# Side-chain swaps in a minibinder for a plant aldo-keto reductase

The target is a chloroplastic NADPH-dependent aldo-keto reductase from flowering plants (Mesangiospermae).

Target sequence: MANAITFFKLNTGAKFPSVGLGTWQASPGLVGDAVAAAVKIGYRHIDCAQIYGNEKEIGAVLKKLFEDRVVKREDLFITSKLWCTDHDPQDVPEALNRTLKDLQLEYVDLYLIHWPARIKKGSVGIKPENLLPVDIPSTWKAMEALYDSGKARAIGVSNFSTKKLADLLELARVPPAVNQVECHPSWRQTKLQEFCKSKGVHLSAYSPLGSPGTTWLKSDVLKNPILNMVAEKLGKSPAQVALRWGLQMGHSVLPKSTNEGRIKENFNVFDWSIPDYMFAKFAEIEQARLVTGSFLVHETLSPYKSIEELWDGEI

Starting binder: EKKEFDPENFNIDDLEKYDPDVASLIRNYMKYFGDVDELMQSLRDAGLSGDEALDAIFNMFAF

Backbone model:
């Protein structure tokens, strides 16, 4: 039985690879090697963002992979994200042009609003006074123009609550194809997933392993007794079990690593499955959000006065 | 026991000793788009506890 990438279908008709490489936590000089290794292993989705500061390095590697005929551009799915400082409709086209230049691409397969928040253009750091009133309708109209131009072949959002996604869907001419959110066995997003499925929006999971090795998050996802019991019984790693669980829930997953062995391990999730009786035990896992978006919250200076307001109670 | 991160008195080299991956993302971004000293000052001015400051940095630069 071949261990080969599987796909979801987006509401645009595009094939969306079920496992992608996250790039948000990569040391300088290592993300390029990780991307090359991942593509050679069989990854076809690379998840990027301007705020990660590494799109030029990724672009250089993609160019070489194409020149060496390791992969064709049409066989890769490339995502990037609009940062909060570029939400003004006038700034949206230039933000994507900057990403396209750095990645050395003519188009991205998916372009996401990174957070449902607006920050003053040119802002650096955590400055609550630079948090601006939110205007998702105007930003989305500019995103729709990127879709019309073909520079973004799909458009979507990230870090949207069920309420924010519902509000967007009521006004959107082009529905978001994806909502990319934190999702793993300890934050399974049941309500959001049911809503996404009902509206034809694909839920894409970031931190599908709970960001192991990120000490200040205090993540215990891979230490969970249920994951470890399932892993032991199936002869798999806890990471493989967490990723496979996400796939069986209908999520795409975006594990991040710069270690080639782990990149390969995280890909070995297609030729086996979690049996129904073990899968059912995941409902027992205690739920806790890890990524709160705290830099967007301020008691008096933000449109979001609390974490609860940012997530509309989904905390 | 974890070290308490002190946003009042740290610089980027201190963050690198605490979490080199996050420091690398900040340096990479600031190389092209900002000023690392301005970022460090904004963390000091925010008045966050050590865990709150690390959470905010991580949320901003890693997701």

All structures and binding effects described here are inferred by computation, and none has been observed experimentally.

## D to R at position 21

In the binder's first helix, D21 hydrogen-bonds to the target's Q25 and S27 and rests against Q25. With R in its place, the mutant scores below the starting design. The model cannot place it reliably on the target. A long, positive side chain may be a poor substitute for a short hydrogen-bond acceptor here.

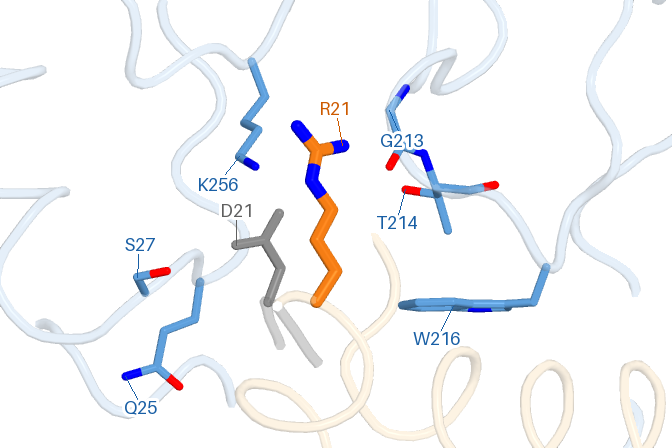
D to R at position 21 near target Q25, S27 and W216, with the old side chain in gray, the new one in orange and target residues in blue. Dashes in these pictures mark polar contacts in a single prediction; the description keeps to bonds found in a majority of the models.

## L to Q at position 25 and F to M at position 63

The binder's L25, in the first helix, lies against target W24, Q25 and Y52. Its terminal F63 touches target W24, Y206, L217 and V291, while its backbone hydrogen-bonds to H114. Together, the swaps are expected to hurt binding, and no dependable pose emerges. Putting a polar amide against aromatic rings could be costly, but either swap may be responsible.

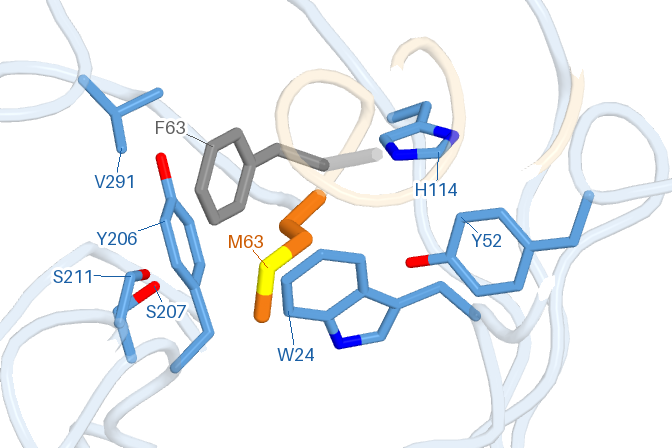
F to M at position 63, with target W24, H114, Y206 and V291.

## S to F at position 42 and F to V at position 61

S42, in the binder's second helix, sits against target G125, I126 and K127 and hydrogen-bonds to the I126 backbone. F61, in the third helix, touches target I51. The modelled interface deteriorates, leaving the binder's position uncertain. One swap removes a hydroxyl and adds bulk, the other shrinks a hydrophobic side chain, and their effects cannot be separated.

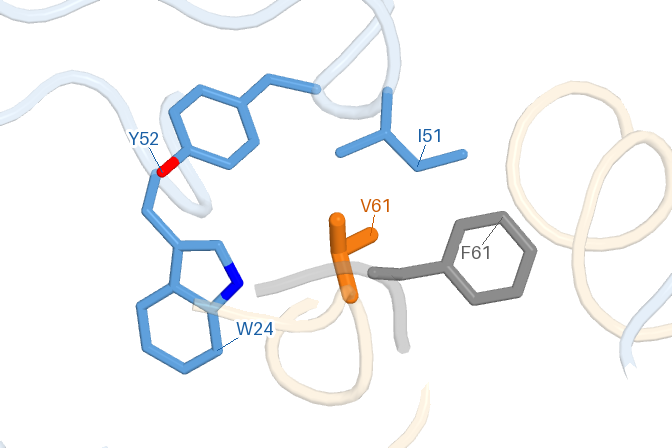
F to V at position 61, with target W24, I51 and Y52.

## L to F at position 43

L43, also in the binder's second helix, contacts target I126. This mutant scores below the starting design and has no convincing docked arrangement. Both side chains are hydrophobic, so the difficulty may be fitting a larger, rigid ring.

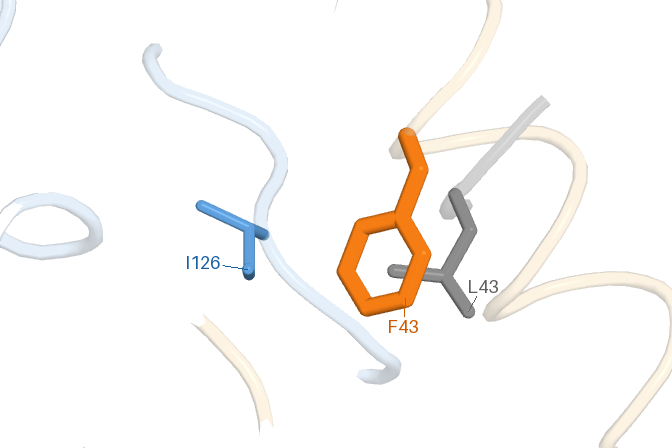
L to F at position 43, beside target I126.

## D to P at position 19

D19 lies in the loop before the binder's first helix, against target W216. With P here, the modelled interface improves greatly, and this mutant becomes the best design so far.

P19 itself makes no consistent contact with the target. Instead, binder D21 leaves target Q25 and hydrogen-bonds to both the side chain and backbone of T215, while binder N28 loses touch with G53. The benefit is probably indirect: proline restricts the backbone and may set the start of the helix in a more favorable position.

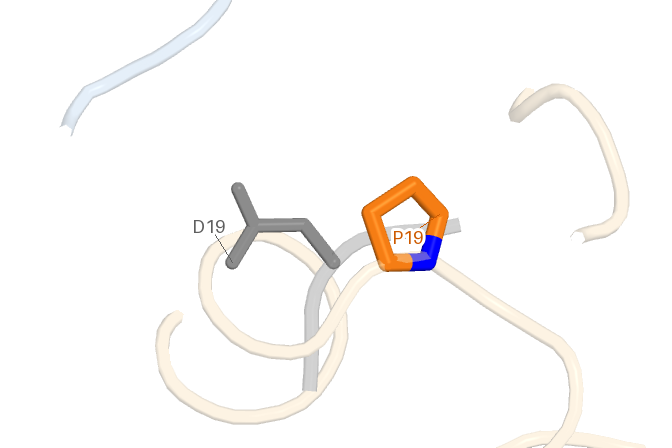
D to P at position 19, with the old binder laid onto the new pose and no target residue near enough to draw.

## F to W at position 33

F33, in the binder's first helix, touches target I51 and V124. The mutant scores about level with the best design so far and is not kept. W33 still meets I51 and hydrogen-bonds to its backbone, but loses V124. Binder E38 also loses packing against target V124 and K127, so gains and losses may cancel.

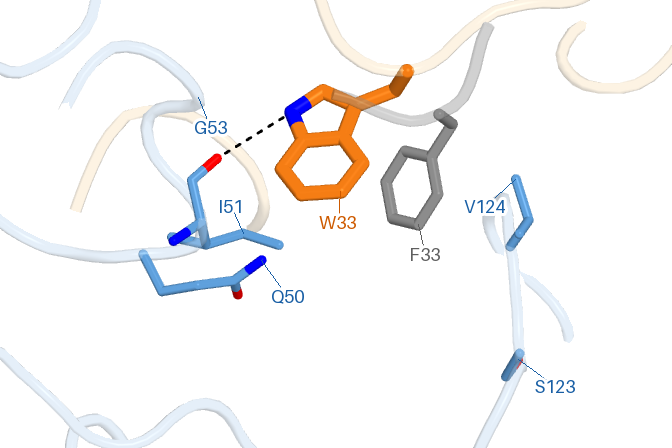
F to W at position 33, with target I51, S123 and V124.

## F to G at position 63

The ring of binder F63 now rests on target Y206 and V291, and its backbone hydrogen-bonds to H114. Removing the side chain is expected to help, and the swap is carried forward alongside P19.

The G63 backbone hydrogen-bonds to target Y52 and K81, binder A62 takes over the bond to H114, and binder F61 gains contact with Y52. Small, flexible glycine probably lets the end of the chain reach polar groups in this pocket.

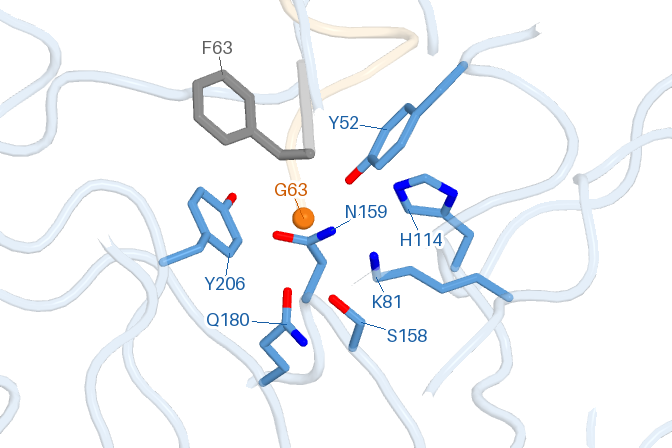
F to G at position 63, with target Y52, K81, H114 and Y206.

## F to Y at positions 58 and 61

In the binder's third helix, F58 contacts target W24, W216 and L217, and F61 contacts W24, I51 and Y52. The double mutant scores below the best design so far. Both rings retain their partners, and Y58 adds a hydrogen bond to target S211. These contacts do not explain the decline, though burying a hydroxyl without a partner is one possible cost.

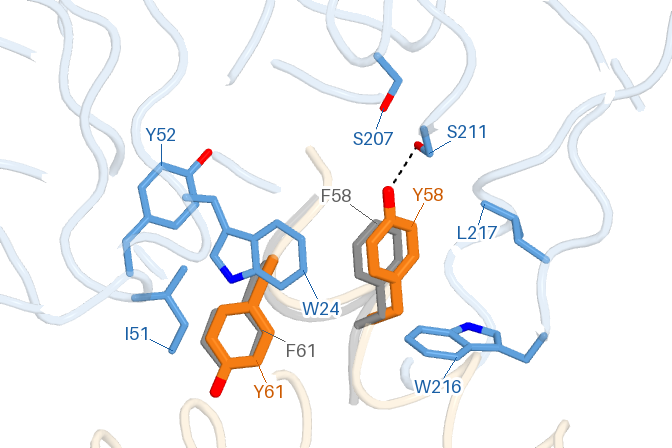
F to Y at positions 58 and 61, with target W24, I51, Y52, S211 and W216.

## Y to E at position 29 and L to Y at position 54

Y29, in the binder's first helix, hydrogen-bonds to the backbone of target G125. L54, in the third, leans on target W216. The modelled interface deteriorates sharply, and the mutant finds no reliable placement. Charged glutamate cannot normally donate a hydrogen bond as tyrosine does, and a ring at position 54 might crowd W216. Either or both could matter.

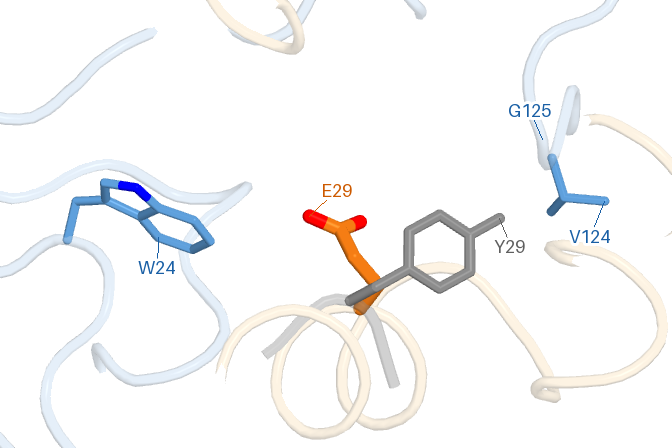
Y to E at position 29 near target W24, V124 and G125, with the mutant laid onto the earlier design's pose.

## L to M at position 39

The binder's L39, in the second helix, lies against target G125. Swapping it for M is expected to hurt. M39 holds no lasting contact, and binder Y29 shifts its hydrogen bond from the target's G125 backbone to that of I126. Binder E38 and S42 lose packing against the same loop. Branched leucine may support this patch better than flexible methionine.

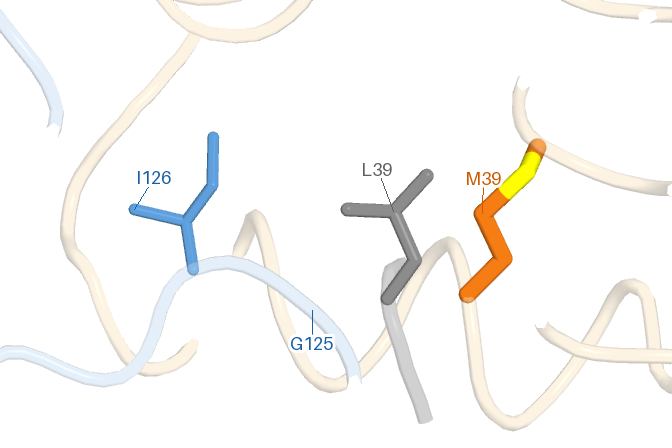
L to M at position 39, with target G125 and I126.

## F to Q at position 33 and N to E at position 59

Binder F33 touches target I51 and V124. N59, in the third helix, hydrogen-bonds to the backbone of target T292 and G293 and contacts G293 and F295. The predicted interface is about as good as before, so neither swap is kept.

Q33 trades its packing for a hydrogen bond to the I51 backbone. E59 extends its bonding to target S294, but binder D55 loses its own bond to that residue. Additional hydrogen bonds may simply offset what is given up.

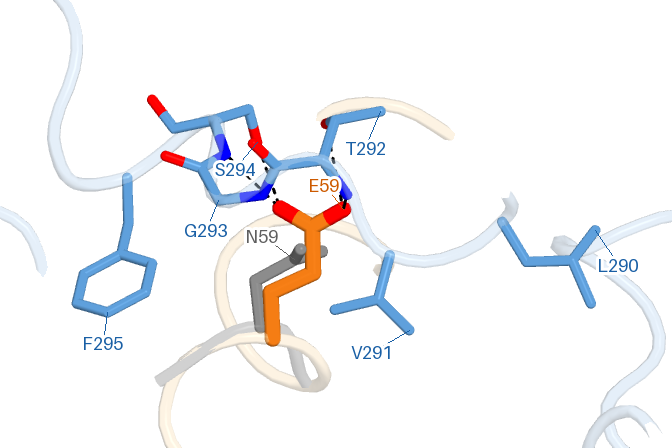
N to E at position 59, with target T292, G293, S294 and F295.

## N to S at position 28

N28, in the binder's first helix, only grazes target Q25 and A26. The swap is expected to make little difference and is set aside. S28 likewise just brushes target W24, Q25 and Y52. Both side chains seem too short to engage this surface firmly.

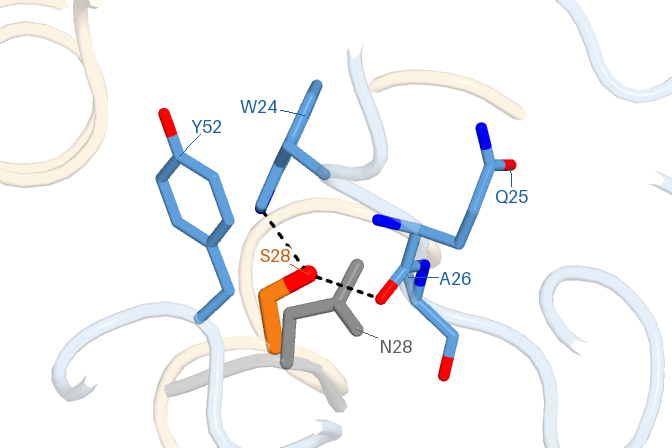
N to S at position 28, with target W24, Q25, A26 and Y52.

## N to Q at position 28 and A to M at position 56

Binder N28 has only glancing contact with target Q25 and A26, while A56, in the third helix, touches target I126. The mutant scores above the best design so far, and both swaps are carried forward.

Q28 lies against target W24, A26 and Y52 and hydrogen-bonds to the backbone of Q25 and Y52. M56 keeps I126 and also reaches target S294 and F295. Each longer side chain appears to span a gap, though neither can be credited alone.

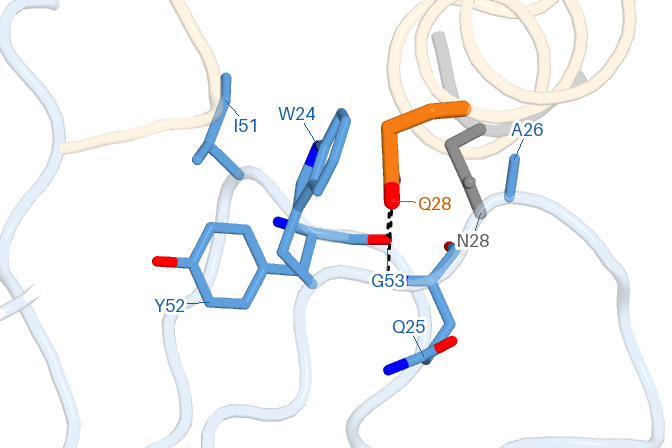
N to Q at position 28, with target W24, Q25, A26 and Y52.

## K to R at position 31

K31, in the binder's first helix, rests on target G53 and N54. The mutant scores much the same as the best design so far, and K stays. R31 retains both contacts, hydrogen-bonds to the G53 backbone and forms a salt bridge with target E57. Competition from water may explain why these polar additions bring no clear gain.

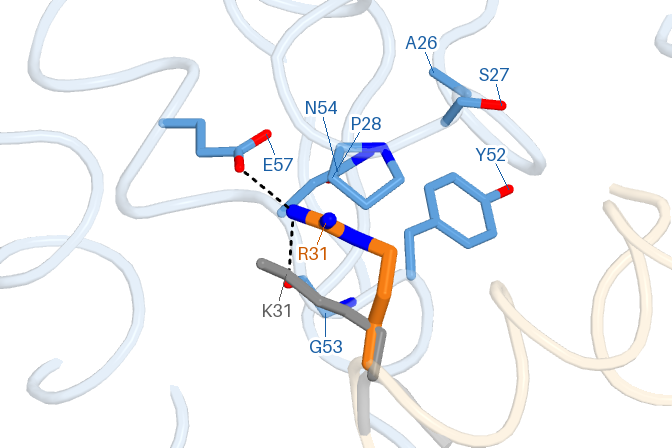
K to R at position 31, with target G53, N54 and E57.

## F to Y at position 58

Binder F58 now contacts target W24, S211, W216 and L217. Made alone, this swap leaves the modelled interface about equally favorable and is not adopted. Y58 keeps those partners, hydrogen-bonds to S211 and reaches target V291. This suggests that Y61 was the liability in the earlier double tyrosine mutant, although the binder has since changed at positions 28 and 56.

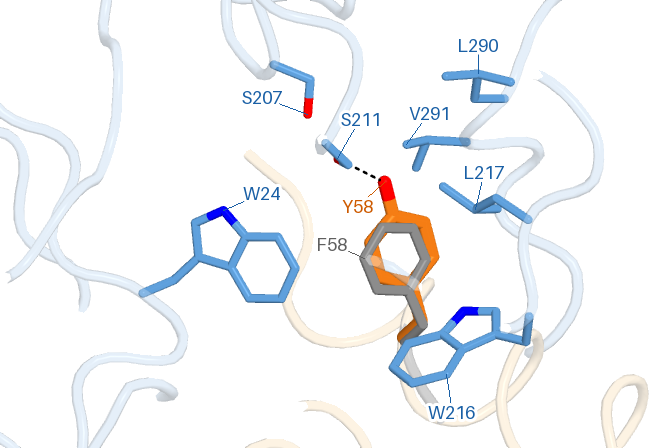
F to Y at position 58, with target W24, S211, W216, L217 and V291.

## F to N at position 33

Binder F33 still lies against target I51 and V124. With N here, the modelled interface deteriorates, and the swap is dropped. N33 hardly reaches target S123 and V124, and neighboring binder Y32 loses its hydrogen bond to target Q50. Reach may be the issue: F, W and Q (the last tested alongside E59) all engage I51, whereas the shorter N does not.

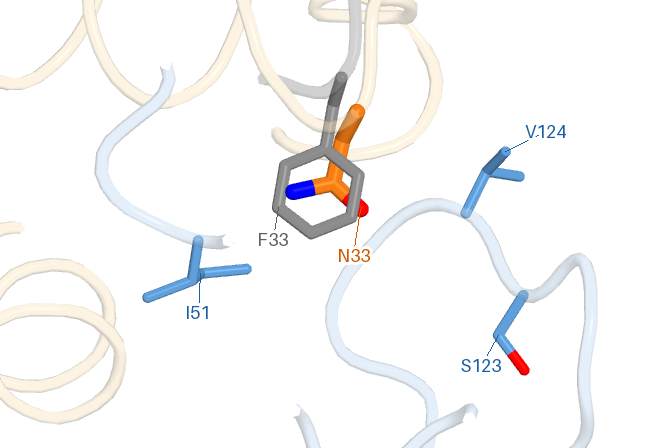
F to N at position 33, with target I51, S123 and V124.

## The resulting design

The best design overall carries D to P at position 19, N to Q at position 28, A to M at position 56 and F to G at position 63. It scores far above the starting binder, and its interface is predicted with confidence.

Final binder: EKKEFDPENFNIDDLEKYPPDVASLIRQYMKYFGDVDELMQSLRDAGLSGDEALDMIFNMFAG

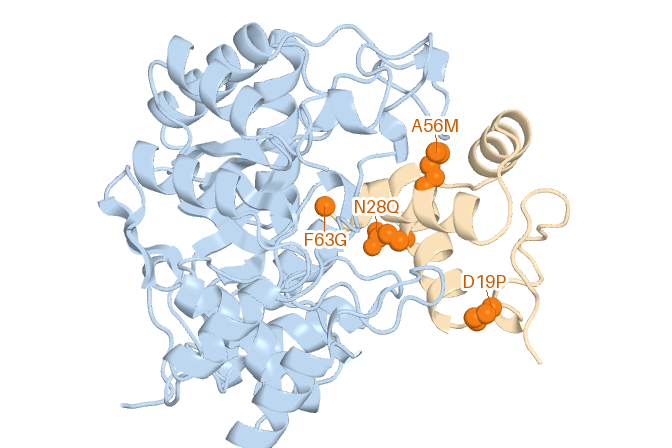
The whole final complex, with the target in pale blue, the binder in pale orange and the side chains that differ from the start as orange spheres.

## What this target wants from a binder

The predictions favor hydrophobic coverage of target W24 and W216, supplied by binder V22, L25, L54, F58 and F61. Position 58 accepts F or Y, while F is the safer choice at 61. Target I51 suits a side chain at binder position 33 long enough to reach it. Binder L39 and M60, together with M56, cover the target's G125, I126 and F295.

Around these patches, the models favor polar groups that reach the target's backbone: binder D21 to T215, Q28 to Q25 and Y52, Y29 to G125, S42 to I126, and N59 to T292 and G293. Backbone shape also appears to matter. Proline at position 19 brings the largest predicted gain without steadily touching the target, and glycine at 63 lets the chain end hydrogen-bond in the pocket by target H114.

The predictions disfavor R at binder position 21, N at 33, M at 39 and F at 43. They also disfavor the pairs Q25 with M63, F42 with V61, Y58 with Y61 and especially E29 with Y54. An extra hydrogen bond or salt bridge is not enough by itself to promise a better modelled interface.